Reading a binding site on an XRE-family HTH protein from Cytophagales

One leucine in a helix of the target sits among five side chains of the antibody, three from the heavy chain and two from the light chain. Around it lies a mixed surface of greasy patches, lysines and acids. The target is a transcriptional regulator with an XRE-family HTH domain, from Cytophagales, and the binder is an antibody Fv.

No binder described here has been made or tested; structures and binding effects alike are computed.

Target: MYIGSKLRKLRDQRRISTREIADKAGIAQSTYLDWEQDKTSPRLKNFAKLAEAFQLSPKELMDYLLDGKGEETLRS
Starting binder: VH: QVQLVQSGAEVKKPGSSVKVSCKASGYNFTRSEINWVRQAPGQGLEWMGWILELFGWIYYNPKFKGRVTITADKSTSTAYMELSSLRSEDTAVYYCARGPLARGMGYWGQGTTVTVSS VL: DIVMTQSPDSLAVSLGERATINCRSSQSFLNSNGNNGLEWYQQKPGQPPKLLIYKASNRASGVPDRFSGSGSGTDFTLTISSLQAEDVAVYYCFHNNLFQPTFGGGTKVEIK

Numbering runs sequentially along each chain as shown. Residues marked heavy-chain or light-chain belong to the binder; the rest belong to the target. The leucine is L44, and heavy-chain W50, W57 and Y59 meet it with light-chain L98 and F99. Each trial edits the best design so far.

Q: Trial 1. Do heavy-chain R31Y, W57K and L101A with light-chain N36H, one edit in each of four CDR loops, reduce the binder's affinity for the target?

A: Yes, they are predicted to reduce it by a large margin, and the best design so far stays. Before, R31 bonds to the backbone of L66, W57 covers P42 to F47 and M62, L101 meets M62, D63 and L66, and N36 bonds to E60. The new pose is too uncertain to read, so blame can't be divided. Swapping a broad ring for a charged chain at 57 is one plausible cost.

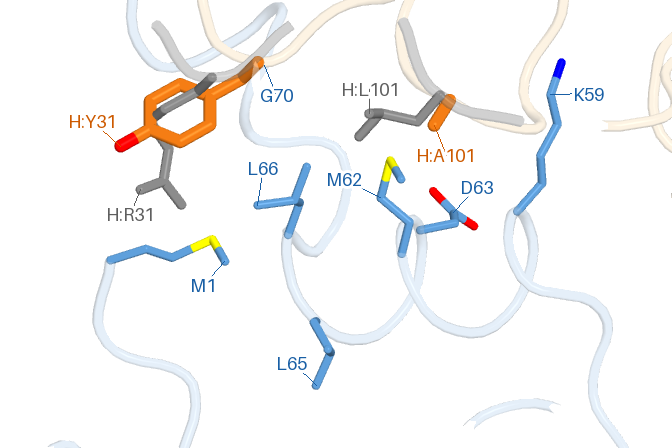
Heavy-chain R31Y and L101A near target M62, D63 and L66, with the old side chain gray, the new one orange and the target's residues blue. Here and below, any dashes link polar atoms that lie close in one sampled model; a bond that most other predictions lack is treated as absent in the text.

Q: Trial 2. I'd be much obliged if you could tell me whether heavy-chain L52H, in CDR-H2, improves the affinity of this binder for the target.

A: No, affinity is predicted to drop, so L52 stays. L52 rests on L66; H52 only grazes M62 and L66. The pose shifts, R31 trades L66 for K69, and F55 loses I3 while gaining M62. Probably the more polar histidine suits this greasy spot less well.

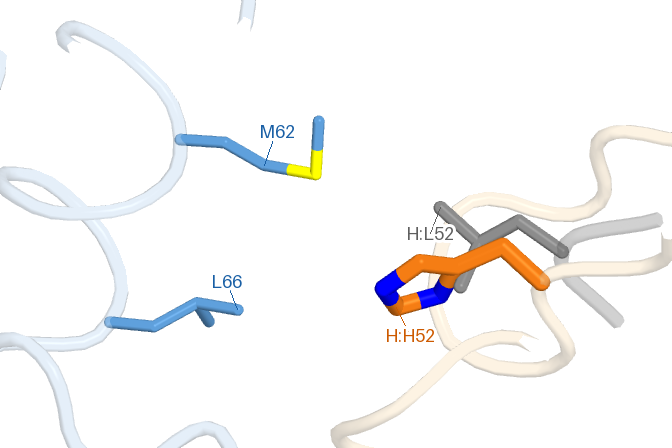
Heavy-chain L52H beside target M62 and L66.

Q: Trial 3. Is the pair heavy-chain L52S (CDR-H2) and L101E (CDR-H3) likely to be harmful to binding?

A: Yes, likely very harmful by prediction, and neither edit is kept. S52 gives up L66 for a faint touch on M62. E101 replaces a leucine that meets M62, D63 and L66, and now sits near D67. Two negative charges side by side should repel, which may explain part of the loss, though the edits aren't separated.

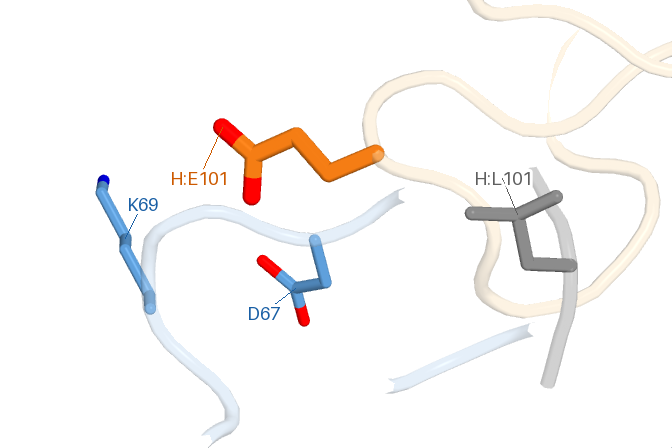
Heavy-chain L101E near target D67 and K69, with the old binder laid onto the new pose.

Q: Trial 4. Classify the variant with heavy-chain F55Y and I58L (CDR-H2) and light-chain N36S (CDR-L1) and L98I (CDR-L3) as affinity-enhancing, affinity-reducing, or neutral toward the target.

A: Affinity-reducing, by prediction, and the set is dropped. Y55 keeps I3 and S41 but loses M1 and L66. Position 58 has no lasting contact either way. S36 loses E60, while I98 swaps M62 for K59. Light-chain K55 gains a salt bridge with E60, yet the sum is worse. Less greasy contact around F55 may contribute.

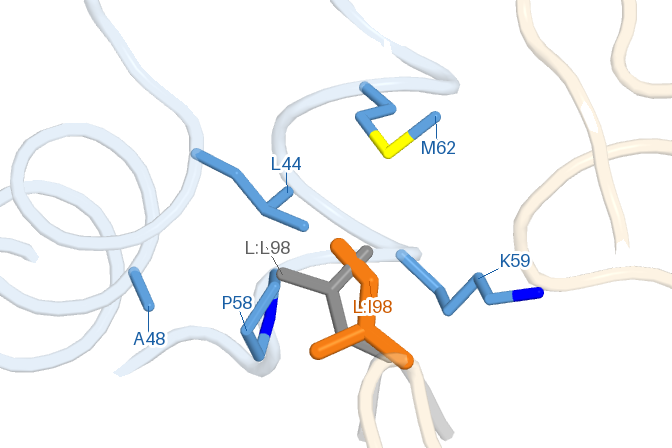
Light-chain L98I among target L44, P58, K59 and M62.

Q: Trial 5. Do heavy-chain W57Y (CDR-H2) and light-chain N31Y (CDR-L1) reduce the binder's affinity for the target?

A: No, they are predicted to leave it about as it is, and the best design so far stays unchanged. Y57 keeps the bond to the backbone of P42 and still covers R43, L44, F47 and M62. Y31 keeps S57 but not L56. The pose shifts, and L52 leaves L66. Tyrosine, also aromatic and able to hydrogen-bond, seems an adequate stand-in at 57.

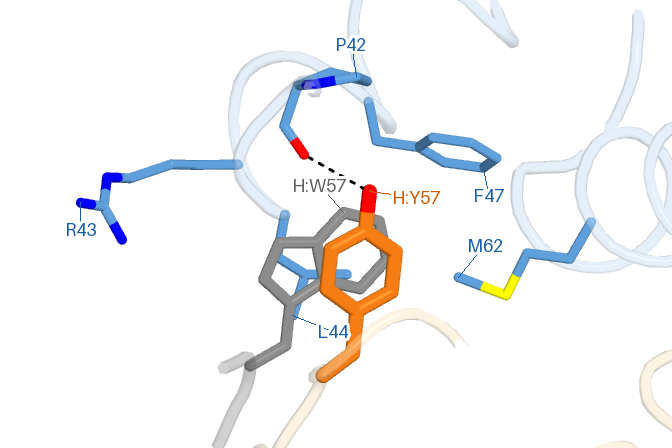
Heavy-chain W57Y over target P42, R43, L44, F47 and M62.

Q: Trial 6. I'd be much obliged if you could tell me whether light-chain N36T, in CDR-L1, improves the affinity of this binder for the target.

A: No, affinity is predicted to hold about steady, and N36 is retained. N36 bonds to E60 and lies against it; T36 has no lasting contact with the target. That bond probably counts for little, perhaps because light-chain S32 also reaches E60.

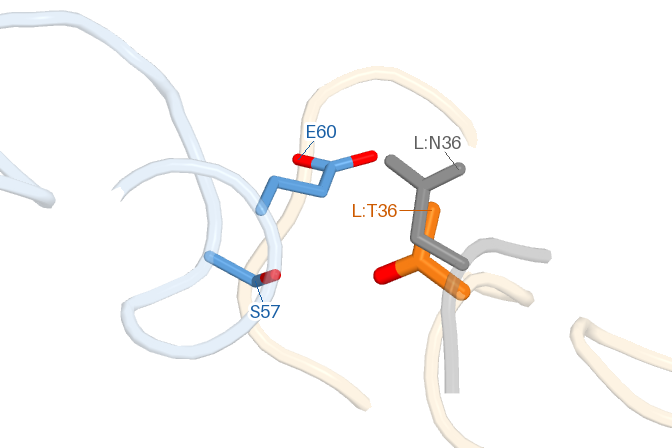
Light-chain N36T near target S57 and E60.

Q: Trial 7. Is the pair heavy-chain W57L (CDR-H2) and light-chain N31L (CDR-L1) likely to be harmful to binding?

A: Yes, likely very harmful by prediction, and W57 and N31 remain. W57 spans P42, R43, L44, F47 and M62 and bonds to the backbone of P42; N31 touches L56 and S57. No trustworthy pose comes out for the pair. Leucine is greasy but has neither the ring nor a hydrogen-bonding group, a likely handicap at 57.

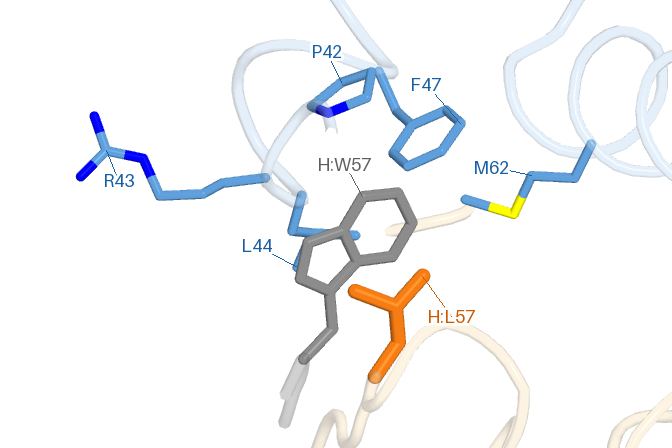
Heavy-chain W57L at target P42, R43, L44, F47 and M62.

Q: Trial 8. Classify the variant with heavy-chain L54A (CDR-H2) and A102P (CDR-H3) as affinity-enhancing, affinity-reducing, or neutral toward the target.

A: Affinity-reducing, by prediction, so both edits are set aside. L54 makes only slight contact with M1 and L66, and A54 keeps just the touch on M1. P102 moves from K59 and D63 to D67. Light-chain N31 also loses L56 and S57. The lost contacts fit the drop, but nothing here says which edit causes it.

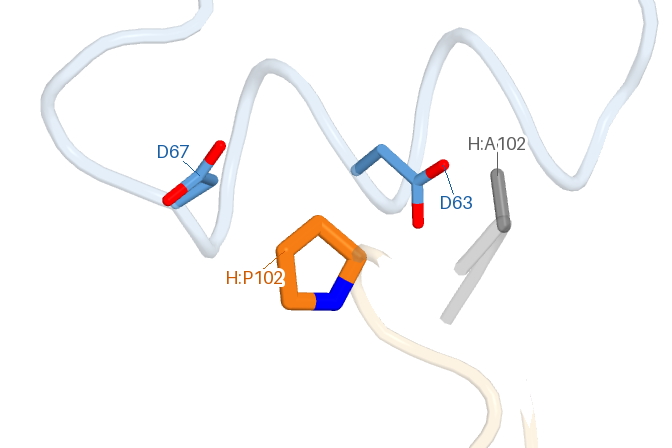
Heavy-chain A102P near target D63 and D67, with the old binder laid onto the new pose.

Q: Trial 9. Does heavy-chain L52F, in CDR-H2, reduce the binder's affinity for the target?

A: Yes, it is predicted to reduce it, and L52 stays again. F52 actually meets both M62 and L66, where L52 meets L66 alone. Heavy-chain R98 gains a bond to the backbone of G70, and light-chain N31 loses S57. These contacts don't explain the drop; the larger ring may simply fit less well.

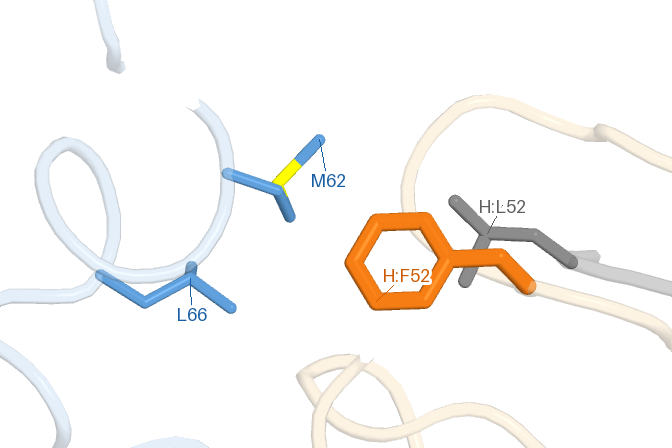
Heavy-chain L52F against target M62 and L66.

Q: Trial 10. I'd be much obliged if you could tell me whether heavy-chain W50V (CDR-H2) with light-chain K55S (CDR-L2) improves the affinity of this binder for the target.

A: No, affinity is predicted to drop sharply, and W50 and K55 are kept. W50 lies against L44, while K55 only brushes D63 and T73. The new pose can't be relied on. Valine is much smaller than tryptophan, so it probably covers L44 poorly, though K55S may share the blame.

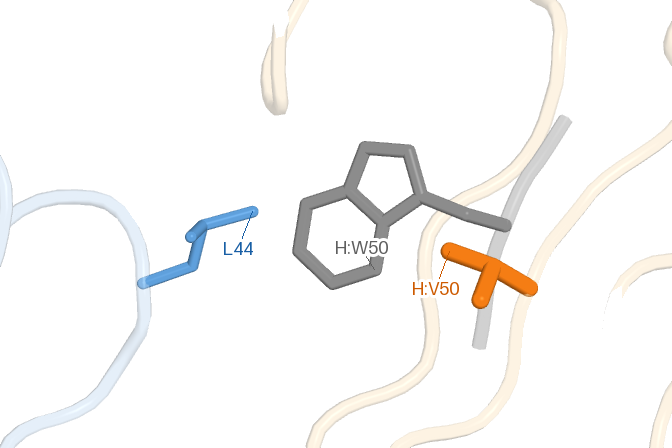
Heavy-chain W50V beside target L44.

Q: Trial 11. Is the pair heavy-chain L101Y (CDR-H3) and light-chain N31Y (CDR-L1) likely to be harmful to binding?

A: No, likely beneficial by prediction, and both edits carry forward in a new best design. Y101 holds the same three neighbors as L101: M62, D63 and L66. Y31 trades L56 for P58 and keeps S57. R31 loses its bond to the backbone of L66. Tyrosine pairs a greasy ring with a polar hydroxyl, which may suit this mixed surface, but the credit is shared.

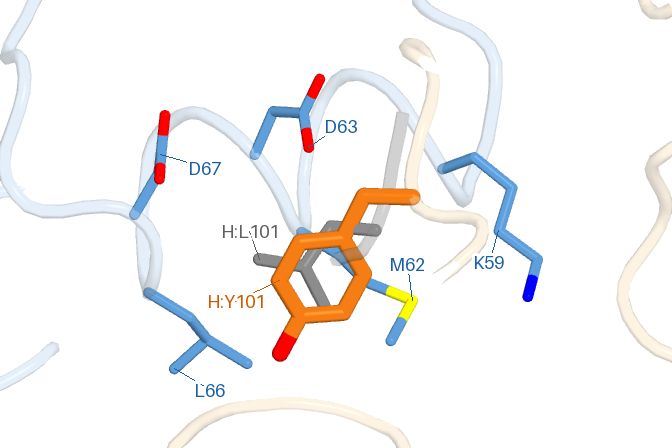
Heavy-chain L101Y among target K59, M62, D63, L66 and D67.

Q: Trial 12. Classify the variant with heavy-chain R31K (CDR-H1) and F55S (CDR-H2) and light-chain Y54M (framework) and K55L (CDR-L2) as affinity-enhancing, affinity-reducing, or neutral toward the target.

A: Strongly affinity-reducing, by prediction, and none of the four is kept. K31 loses the bond to the backbone of L65 and most of its hold on L66. S55 exchanges I3, S41, P42 and L66 for M1. L55 forfeits a salt bridge with E60, and M54 adds only a brush with R75. Losing both a greasy ring and a charge pair plausibly hurts.

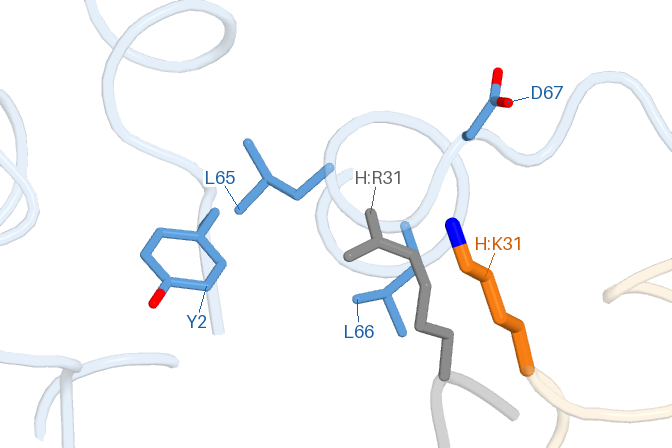
Heavy-chain R31K near target Y2, L65, L66 and D67.

Q: Trial 13. Does heavy-chain E33Q, in CDR-H1, reduce the binder's affinity for the target?

A: No, it is predicted to leave it about as it is, and E33 stays. Uncharged Q33 loses the salt bridge with K59 but still lies on M62. The pose shifts, and heavy-chain R98 forms a salt bridge with E71, which may make up for the lost one.

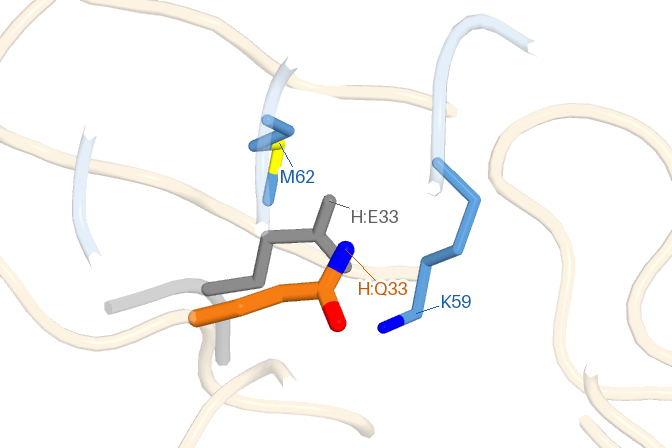
Heavy-chain E33Q beside target K59 and M62.

Q: Trial 14. I'd be much obliged if you could tell me whether light-chain N33K, in CDR-L1, improves the affinity of this binder for the target.

A: No, affinity is predicted to stay about steady, and N33 is retained. N33 bonds to E60 and to the backbone of Q55; K33 has no lasting contact. The missing bonds would suggest a loss, so the contacts don't explain the result.

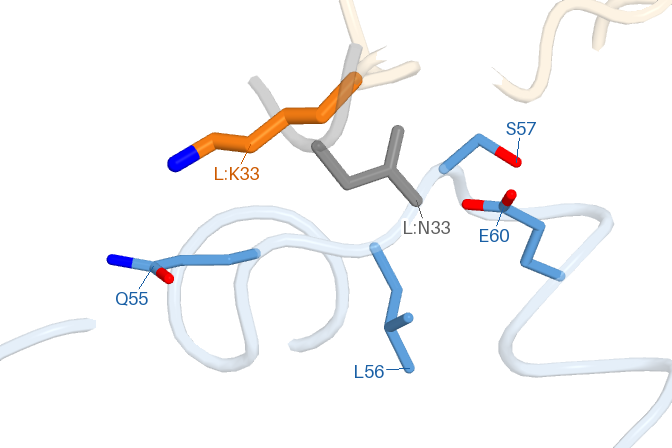
Light-chain N33K near target Q55, L56, S57 and E60.

Q: Trial 15. Is heavy-chain A102T, in CDR-H3, likely to be harmful to binding?

A: No, likely beneficial by prediction, and T102 joins the best design so far. A102 touches K59 and E60, and its backbone bonds to D63. T102 keeps both neighbors, rests on D63 too, and bonds to it through its side chain. The added hydroxyl beside an acid is a plausible reason, although the pose also shifts and R31 regains the backbone of L66.

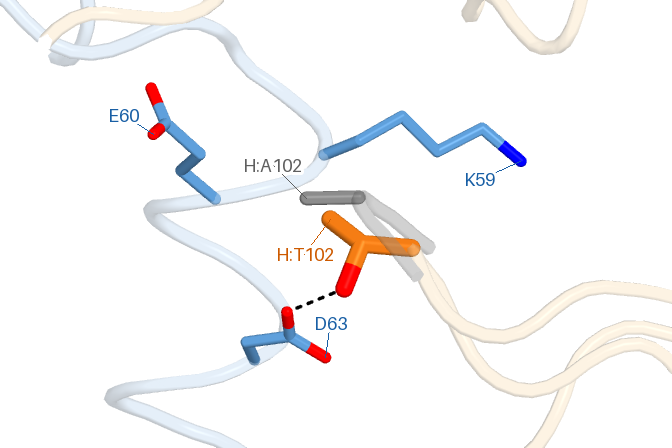
Heavy-chain A102T among target K59, E60 and D63.

Q: Trial 16. Classify the variant with heavy-chain R31K and E33A (CDR-H1) and Y101F (CDR-H3) and light-chain N97D (CDR-L3) as affinity-enhancing, affinity-reducing, or neutral toward the target.

A: Strongly affinity-reducing, by prediction, so the best design so far stands. K31 keeps L66 but loses bonds to the backbone of L65 and L66. A33 loses both K59 and M62. F101 keeps M62 and L66 but leaves D63 and D67. Position 97 grazes K59 before and after. Removing several polar groups at once probably weakens the hold, with no single culprit shown.

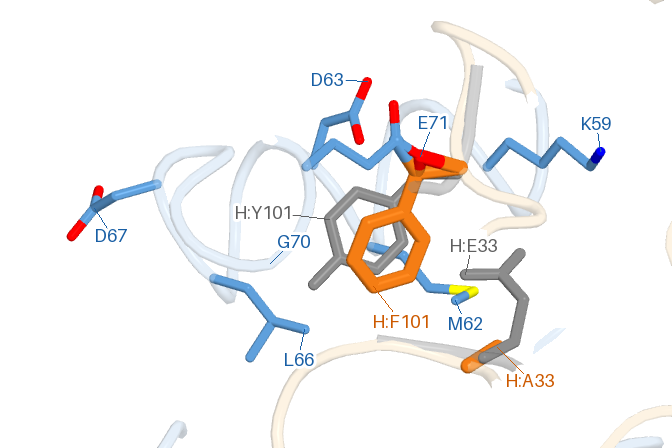
Heavy-chain Y101F and E33A near target K59, M62, D63, L66 and D67.

Q: Trial 17. Do heavy-chain S32Y (CDR-H1) and P100R (CDR-H3) with light-chain G37H (CDR-L1) and N97D (CDR-L3) reduce the binder's affinity for the target?

A: No, they are predicted to raise it, and all four carry forward. S32, P100 and G37 have no lasting contact beforehand. Y32 bonds to D67 and to the backbone of G68, R100 forms a salt bridge with D67, and H37 bonds to S57 and rests on E60. D97 still only grazes K59. Positive charge facing an acid is a likely help, but the edits aren't separated.

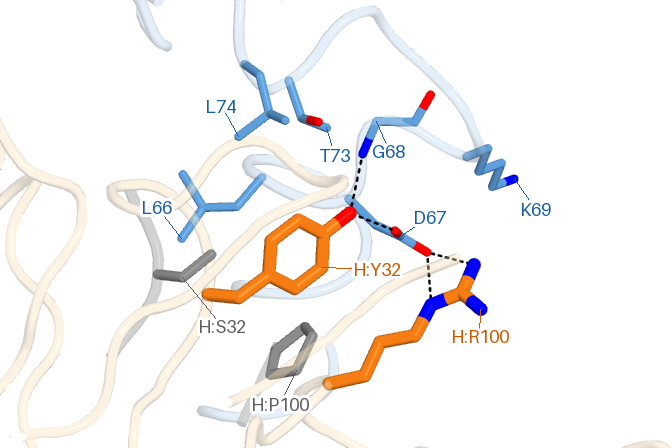
Heavy-chain P100R and S32Y around target L66, D67, G68 and K69.

Q: Trial 18. I'd be much obliged if you could tell me whether light-chain Y31M (CDR-L1) with N96Y (CDR-L3) improves the affinity of this binder for the target.

A: No, affinity is predicted to drop sharply, and Y31 and N96 remain. M31 moves from S57 to K59, and Y96 loses N96's bond to K59. The pose shifts: heavy-chain Y32 lets go of D67 and G68, and E33 loses its salt bridge with K59. Those lost polar contacts probably matter, whichever edit sets them off.

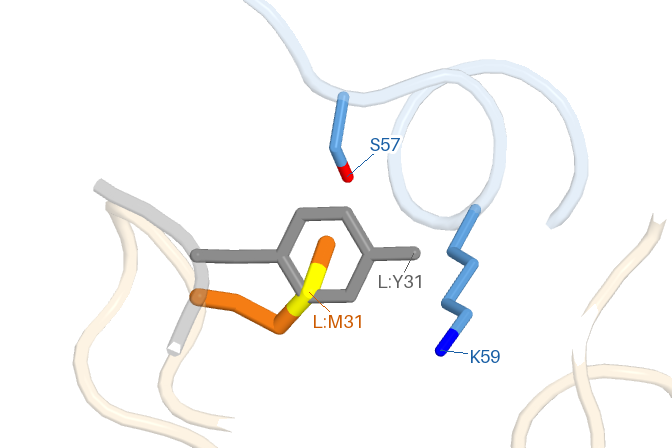
Light-chain Y31M near target S57 and K59, with the old binder laid onto the new pose.

The overall best is therefore the design from trial 17. It carries heavy-chain S32Y, P100R, L101Y and A102T and light-chain N31Y, G37H and N97D, and its predicted affinity is far better than the starting design's.

Final binder: VH: QVQLVQSGAEVKKPGSSVKVSCKASGYNFTRYEINWVRQAPGQGLEWMGWILELFGWIYYNPKFKGRVTITADKSTSTAYMELSSLRSEDTAVYYCARGRYTRGMGYWGQGTTVTVSS VL: DIVMTQSPDSLAVSLGERATINCRSSQSFLYSNGNNHLEWYQQKPGQPPKLLIYKASNRASGVPDRFSGSGSGTDFTLTISSLQAEDVAVYYCFHNDLFQPTFGGGTKVEIK

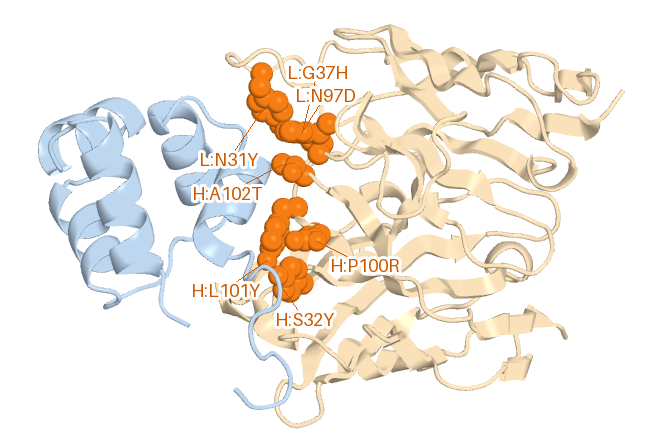
The whole final complex, target pale blue and binder pale orange, with the side chains that differ from the start as orange spheres.

What does this target want from a binder? The predictions favor a broad aromatic at heavy-chain 57, over P42, L44, F47 and M62: tryptophan serves, tyrosine seems to hold level, and lysine and leucine appear only in variants that fall far. Heavy-chain W50 and F55 look worth keeping as large greasy contacts, though their replacements were tried only in company. Heavy-chain 52 favors leucine; histidine and phenylalanine each cost affinity alone.

Beside the acids D63 and D67, the predictions favor side chains that are positive or can hydrogen-bond: threonine at heavy-chain 102, the one gain isolated to a single edit, and, less certainly, tyrosine at 32 and 101 and arginine at 100. Avoid negative charge at 101. Arginine at heavy-chain 31 is best left alone, since tyrosine and lysine there appear only in losing sets.

On the light chain, tyrosine at 31 and asparagine at 96 look worth keeping, with the same doubt about shared edits. Some polar contacts are more forgiving: light-chain N33 and N36 and the charge of heavy-chain E33 can each be lost alone with little predicted change. A contact in a model is a clue to what matters, not proof.